# Shaping a nanobody against a Neisseria branched-chain amino acid ABC transporter

The surface this nanobody covers is mostly helical and rich in acidic side chains, with arginines and hydrophobic patches among them. It belongs to a Neisseria branched-chain amino acid ABC transporter, of which the sequence shown may be a single domain.

Target: MPNAYEEYQTALRQIDELMAYLRSHQSPACALAEEEDAVLIRLADWKTDLRPQHRAAMLEIGRYYQRYIESGGQS

Starting nanobody: EVQLVESGGGLVQPGGSLRLSCTTSTSLSSLYSVGWYRQAPGKQRELVASITRGGRTYYADSMKGRFTISRDNARNTVFLEMNNLTTEDTAVYYCNALDGDIDSPLEMYWGQGTQVTVSS

Predicted structure:
Amino acid sequence: MPNAYEEYQTALRQIDELMAYLRSHQSPACALAEEEDAVLIRLADWKTDLRPQHRAAMLEIGRYYQRYIESGGQS
Amino acid sequence: EVQLVESGGGLVQPGGSLRLSCTTSTSLSSLYSVGWYRQAPGKQRELVASITRGGRTYYADSMKGRFTISRDNARNTVFLEMNNLTTEDTAVYYCNALDGDIDSPLEMYWGQGTQVTVSS
Repeated sequence: MPNAYEEYQTALRQIDELMAYLRSHQSPACALAEEEDAVLIRLADWKTDLRPQHRAAMLEIGRYYQRYIESGGQS
Repeated sequence: EVQLVESGGGLVQPGGSLRLSCTTSTSLSSLYSVGWYRQAPGKQRELVASITRGGRTYYADSMKGRFTISRDNARNTVFLEMNNLTTEDTAVYYCNALDGDIDSPLEMYWGQGTQVTVSS
């Protein structure tokens, strides 16, 4: 398994990419747009306050990254 | 369970101002964020502004600096000050809260809405 420091550094990079993507791409469906708004609010907090012990947050960031960045956001 | 009560809506002329209030049933400082959405007739509900318990604010680009969100923890109230209103700002305004923490899932809560009508 990656060590906690490596996971934390990955999460910090993923936050920046997610914020850039979501600010420029918003779903046309109301419920999805509302969820994306909540994710952006969380990402802004995580960018400043995420710490290595926040493992659940790092997993969630990874799931968002996979959903929005790795799957192309379109598929 | 979080209950949100909006107030301050009403009828206003173009160019006018209104201040909306949202009072929370739980301590405002325990909520992750509180903010405002609006829904005009025939349109999707859209984010207007949000403020976190740490004081970070978030505004939709379309507000163009006309709206200001603020919080008063002692009164468990979040305010939306709306200035230079136009007919395009006519909508039902909903208070929205996110409950949770930095390392936990968030739960989303909604108020019943308050009507804002901008008309001459």

Numbering is sequential along each chain, not by an antibody scheme. All structures and shifts in binding are computed predictions, with no measurement to confirm them.

Initially, the binder's framework covers target Glu34 and Asp37, its CDR1 and CDR2 loops meet Asp45, and CDR3 runs past Arg42 and Trp46. Each candidate alters the binder and is compared with the working design, the best so far.

## Ser33→Glu and Arg56→Tyr

This candidate is predicted to bind much more weakly. Binder Ser33, in CDR1, only grazes target Ile41, but Arg56, in CDR2, forms a salt bridge with Asp45 and a hydrogen bond with Thr48. The candidate has no reliable pose, though trading a positive charge for a negative one plausibly suits this acidic surface poorly.

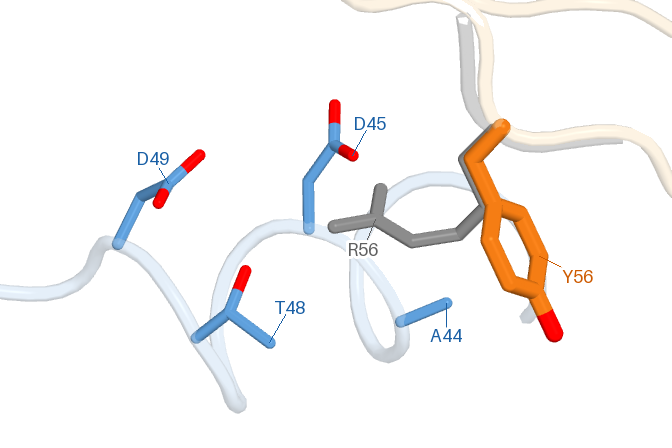
Arg56→Tyr, laid onto the earlier pose near Asp45, Thr48 and Asp49, with the old side chain gray, the new one orange and target residues blue. In every panel, a dashed line is a polar contact in that particular model; the text goes by what most predictions agree on, which may be fewer bonds.

## Ser33→Leu and Ser104→Lys

Weaker binding is predicted for this pair. Binder Ser104, in CDR3, hydrogen-bonds through its backbone to target Arg42. Lysine might be repelled there, or leucine might crowd Ile41, but the placement is too uncertain to tell.

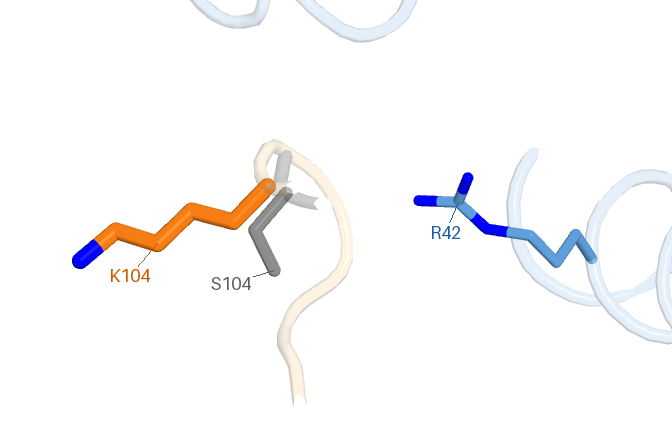
Ser104→Lys beside target Arg42.

## Tyr32→His, Arg56→Glu and Ile102→Met

These changes are also expected to weaken binding. Binder Tyr32, in CDR1, lies against target Arg42 and hydrogen-bonds to Asp45, while Ile102, in CDR3, rests on Trp46, Asp49 and His54. The new contacts are unresolved, although glutamate at 56 could turn attraction to Asp45 into repulsion.

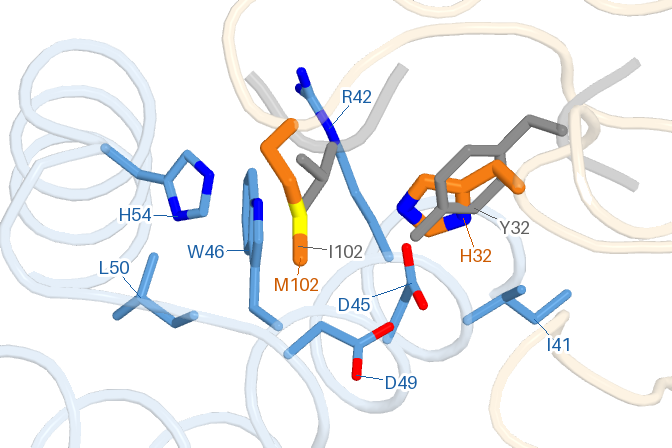
Ile102→Met and Tyr32→His near target Arg42, Asp45, Trp46 and His54.

## Tyr58→Phe and Asp101→Gln

The candidate is predicted to bind more weakly. Binder Tyr58, in CDR2, brushes target Leu40, and Asp101, in CDR3, makes a backbone hydrogen bond to Arg42. A hydroxyl and a negative charge are removed, but without a dependable pose the cause stays open.

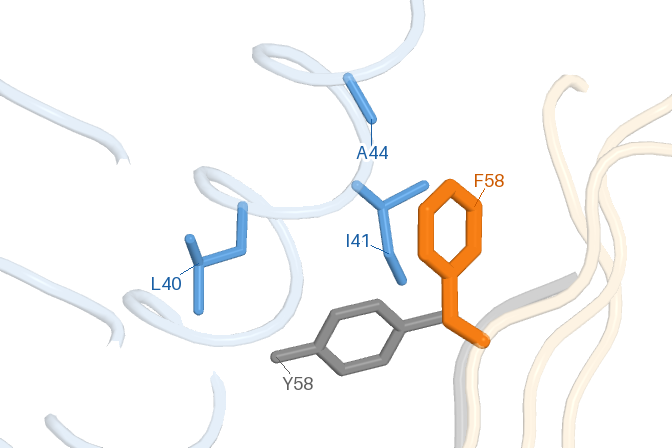
Tyr58→Phe, laid onto the earlier pose near target Leu40, Ile41 and Ala44.

## Ser33→Ala, Leu106→Ile and Glu107→Thr

This candidate is predicted to bind more tightly and becomes the working design. Binder Ala33 still grazes target Ile41, and in CDR3, Ile106 meets Arg42 as leucine did. Position 107 makes no lasting contact either way, and Ile102 loses its backbone bond to Arg42. The contacts do not explain the gain, though shedding a negative charge may help against an acidic target.

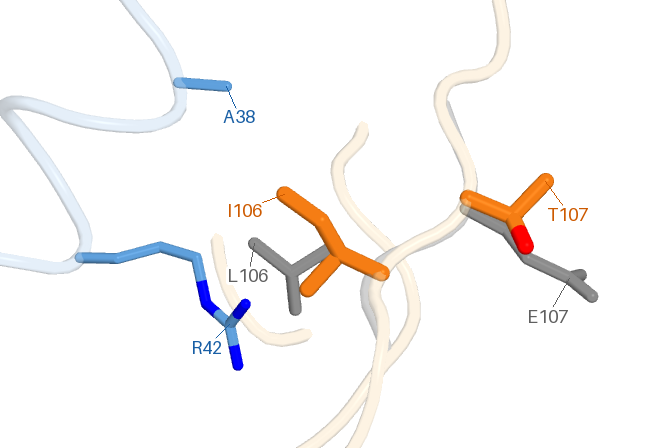
Leu106→Ile and Glu107→Thr with target Ala38 and Arg42.

## Ile102→Pro, Ser104→Gly and Ile106→Leu

Predicted binding is essentially unchanged, so the working design stands. Binder Pro102 gives up isoleucine's contacts with target Trp46, Asp49 and His54 but gains a backbone bond to Arg42, which Gly104 and Leu106 continue to engage. Asp103 loses its bonds to Ala56 and Ala57, while binder Arg56 gains a salt bridge with Asp49. Losses and gains may cancel.

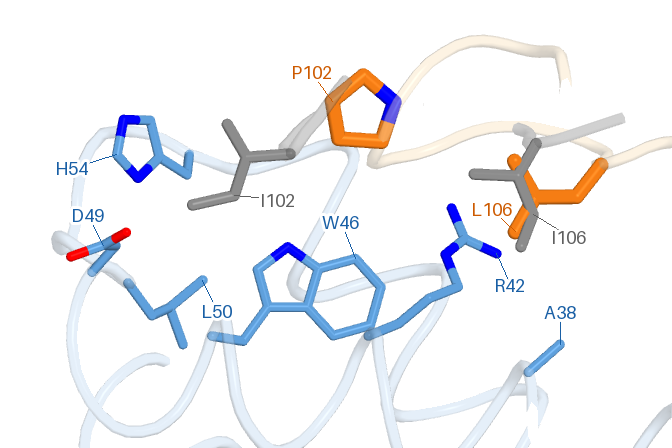
Ile102→Pro and Ile106→Leu near target Ala38, Arg42, Trp46 and His54.

## Leu98→Thr and Ser104→Tyr

Tighter binding is predicted, and both changes are carried forward. In the binder's CDR3, Leu98 lay against target Ala38 and Ile41, whereas threonine just skims Ala38. Tyr104 leaves serine's partner, Arg42, to lie against and hydrogen-bond with Glu35 and Arg67, and its backbone bonds to Glu60. Binder Arg56 also reaches Asp49, and Tyr58 reaches Asp45. Tyrosine's longer reach is a plausible source of the gain, though it is not isolated here.

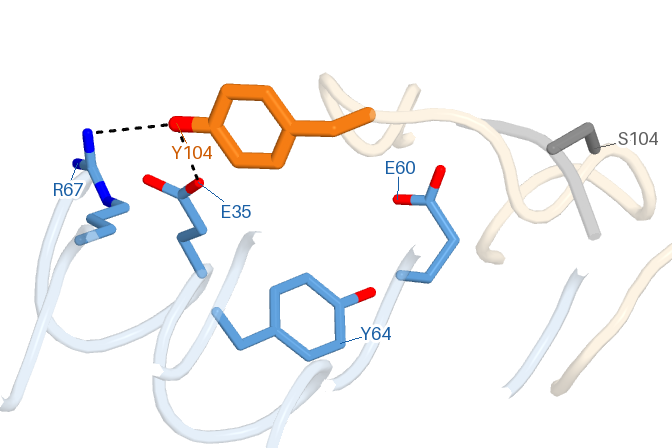
Ser104→Tyr, with the old binder laid onto the new pose, near target Glu35, Glu60, Tyr64 and Arg67.

## Tyr32→Asp and Ile102→Asp

This pair is expected to bind more weakly. Binder Asp32 forms a salt bridge with target Arg42 but drops tyrosine's bond to Asp45. Ile102 had settled against Arg42, Trp46, Ala56, Ala57 and Glu60, while aspartate keeps only the backbone bond to Arg42. New charge pairs, including binder Asp103 with Arg63, apparently cannot replace that packing.

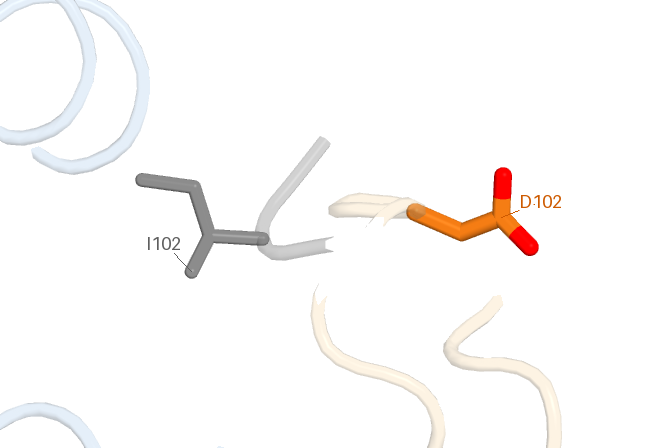
Ile102→Asp, with the old binder laid onto the new pose and no target residue close enough to draw.

## Tyr32→Leu, Arg56→Asn and Ile106→Thr

Predicted binding becomes much weaker. The binder loses the ring beside target Arg42, the salt bridges to Asp45 and Asp49, and some of the hydrophobic bulk against Ala38, Val39 and Arg42. No trustworthy pose emerges, so no single change can be blamed.

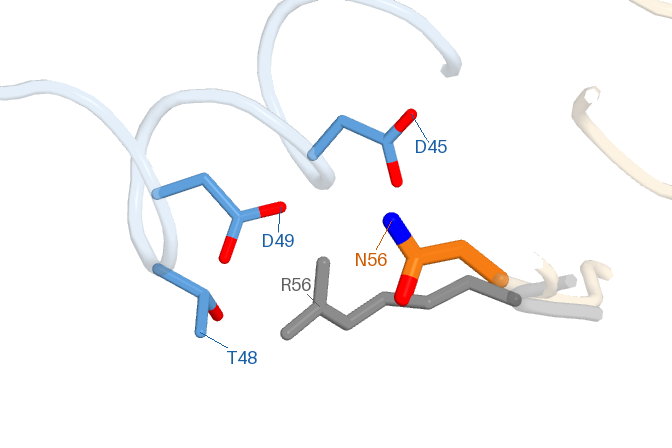
Arg56→Asn, laid onto the earlier pose near target Asp45, Thr48 and Asp49.

## Tyr32→Pro, Tyr58→Phe and Thr98→Val

Here too, the candidate is predicted to bind far more weakly. Binder Tyr32 and Tyr58 both hydrogen-bond to target Asp45, and neither replacement has their hydroxyl. Proline may also distort CDR1, while valine replaces a residue that hardly meets Ala38. The pose is too uncertain to check these ideas.

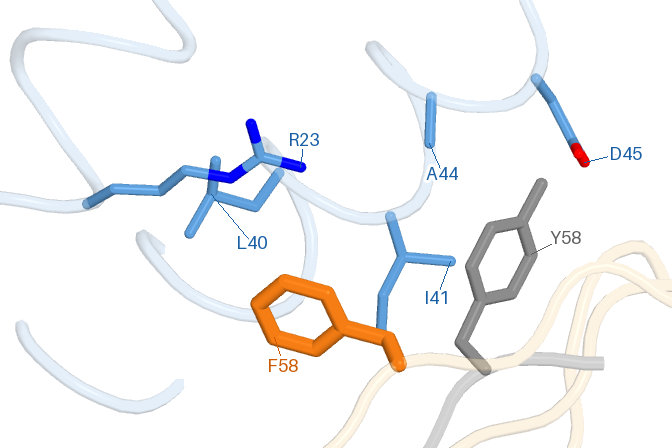
Tyr58→Phe near target Ile41, Ala44 and Asp45.

## Thr98→Ile and Ile102→Glu

The prediction is for weaker binding. Binder Ile98 makes fuller contact with target Ala38, but Glu102 only skims Arg42, Trp46 and Glu60 and no longer meets Ala56 or Ala57. As with aspartate, a charged group seems ill suited to this partly hydrophobic patch.

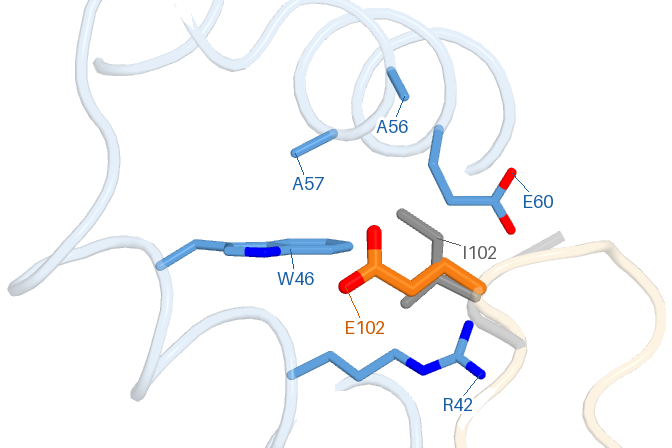
Ile102→Glu near target Arg42, Trp46, Ala56, Ala57 and Glu60.

## Tyr104→Trp and Ile106→Leu

Together these are expected to loosen binding. Binder Trp104 lies against target Tyr64 and Arg67 but lacks tyrosine's hydrogen bonds to Glu35, Arg67 and Glu60. Leu106 meets Glu35 instead of Ala38, Val39 and Arg42, and Ile102 loses its bond to Arg42. CDR3 appears to fit less well.

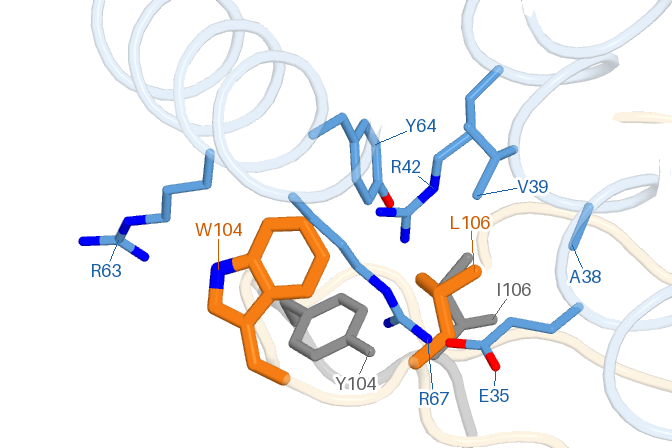
Tyr104→Trp and Ile106→Leu near target Glu35, Ala38, Arg42, Tyr64 and Arg67.

## Tyr58→Asn and Tyr104→Ser

This candidate is predicted to bind more weakly. Binder Asn58 still touches target Ile41 but loses Ala44 and the hydrogen bonds to Asp45. Ser104 returns to Arg42, abandoning Glu35, Glu60 and Arg67. Both smaller side chains cover less of the target, which probably accounts for the loss.

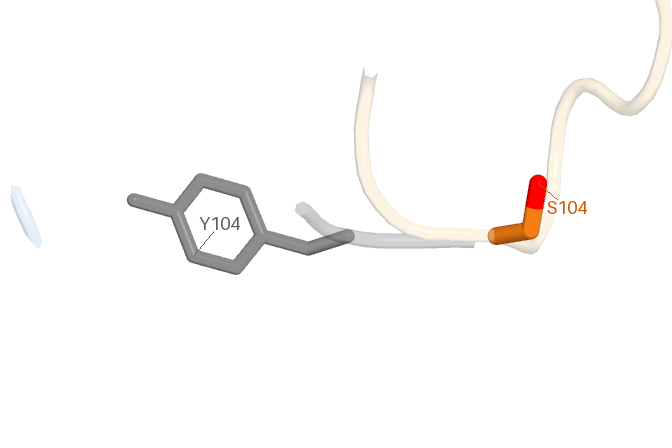
Tyr104→Ser, with the old binder laid onto the new pose and no target residue near enough to draw.

## Tyr32→Phe and Arg56→Asn

The pair is predicted to bind more tightly and enters the working design. Binder Phe32 cannot hydrogen-bond to target Asp45, but its ring lies against Arg42, Asp45 and Trp46. Asn56 replaces the salt bridges to Asp45 and Asp49 with hydrogen bonds and stays against Thr48. Binder Thr52 now bonds to Asp45, and Leu47 and Ser50 meet Ile41, although Tyr104 slips off Arg67.

Asn56 also appeared in a much poorer candidate, so its value probably depends on the accompanying residues. Evidently this position need not be positive.

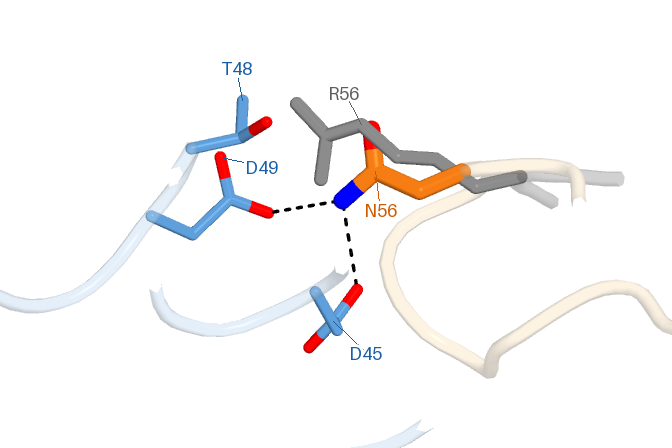
Arg56→Asn beside target Asp45, Thr48 and Asp49.

## Phe32→Ile and Thr52→Ile

Far weaker binding is predicted. Binder Ile32 touches only target Asp45, losing Arg42 and Trp46. In CDR2, Ile52 meets Ala44 and Asp45 but cannot supply threonine's hydrogen bond. The pose shifts, and framework Tyr37 and Leu47 lose target Asp37 and Ile41, respectively. New salt bridges from binder Arg53 to Asp45 and Asp49 seem insufficient to compensate.

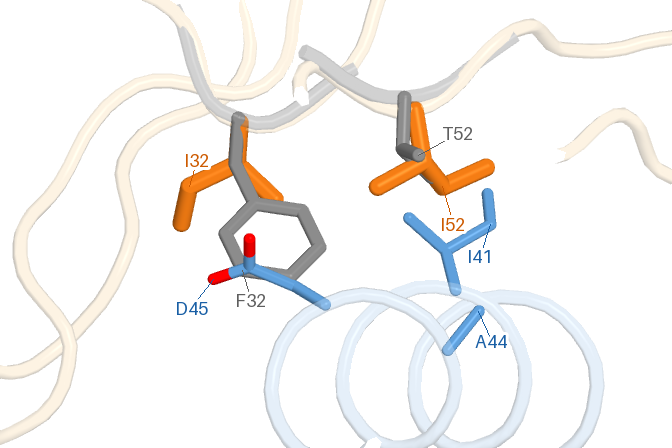
Phe32→Ile and Thr52→Ile, with the old binder laid onto the new pose, near target Ile41, Ala44 and Asp45.

## Phe32→His and Tyr104→Phe

This candidate is expected to bind much more weakly. Binder His32 hydrogen-bonds to target Asp45 and touches Ile41 and Arg42, but loses Trp46. Phe104 keeps the backbone bond to Glu60 and adds contact with Tyr64 and Arg67. Elsewhere, binder Gln44, Leu47 and Ile102 lose packing against Cys30, Ile41 and Arg42, respectively. These scattered losses may matter, but do not clearly explain so large a drop.

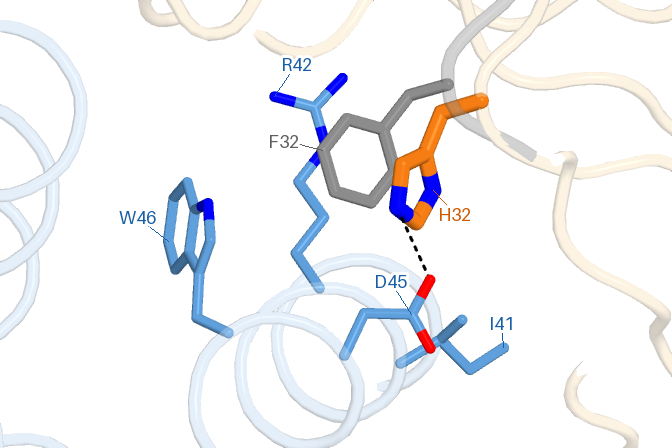
Phe32→His near target Ile41, Arg42, Asp45 and Trp46.

## The resulting design

The best design carries Tyr32→Phe, Ser33→Ala, Arg56→Asn, Leu98→Thr, Ser104→Tyr, Leu106→Ile and Glu107→Thr. It is predicted to bind far more tightly than the start, with a confidently modelled interface.

Final nanobody: EVQLVESGGGLVQPGGSLRLSCTTSTSLSSLFAVGWYRQAPGKQRELVASITRGGNTYYADSMKGRFTISRDNARNTVFLEMNNLTTEDTAVYYCNATDGDIDYPITMYWGQGTQVTVSS

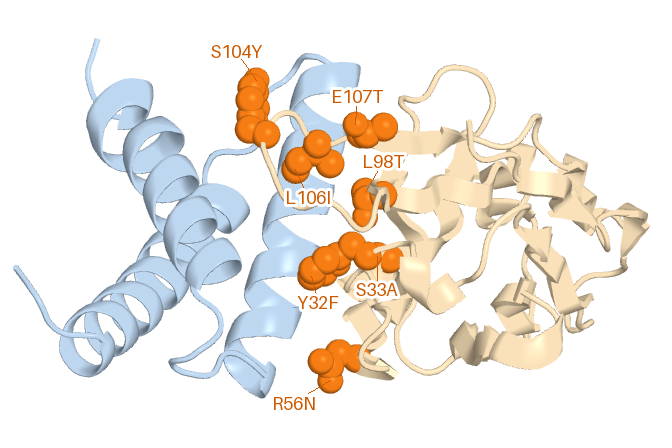
The final complex, with the target pale blue, the binder pale orange and changed side chains as orange spheres.

## What this target wants

The predictions favor hydrophobic cover around target Arg42 and Trp46, from phenylalanine at binder position 32 and isoleucine at 102, with Ile106 against Ala38 and Arg42. Target Asp45 and Asp49 are well served by neutral hydrogen-bond donors, here Thr52 and Asn56. Tyrosine is favored at 58, against Ile41, and at 104, although only the latter's backbone bond to Glu60 persists in the final model. The unchanged framework residues Tyr37, Arg45, Leu47 and Trp110 hold the patch around target Glu34 and Asp37.

The predictions discourage acidic residues at 102, histidine or nonaromatic residues at 32, bulky residues at 33, and isoleucine at 52. Because changes always came in groups, these preferences are inferences about combinations. Added salt bridges repeatedly fail to improve predicted binding when packing is lost alongside them.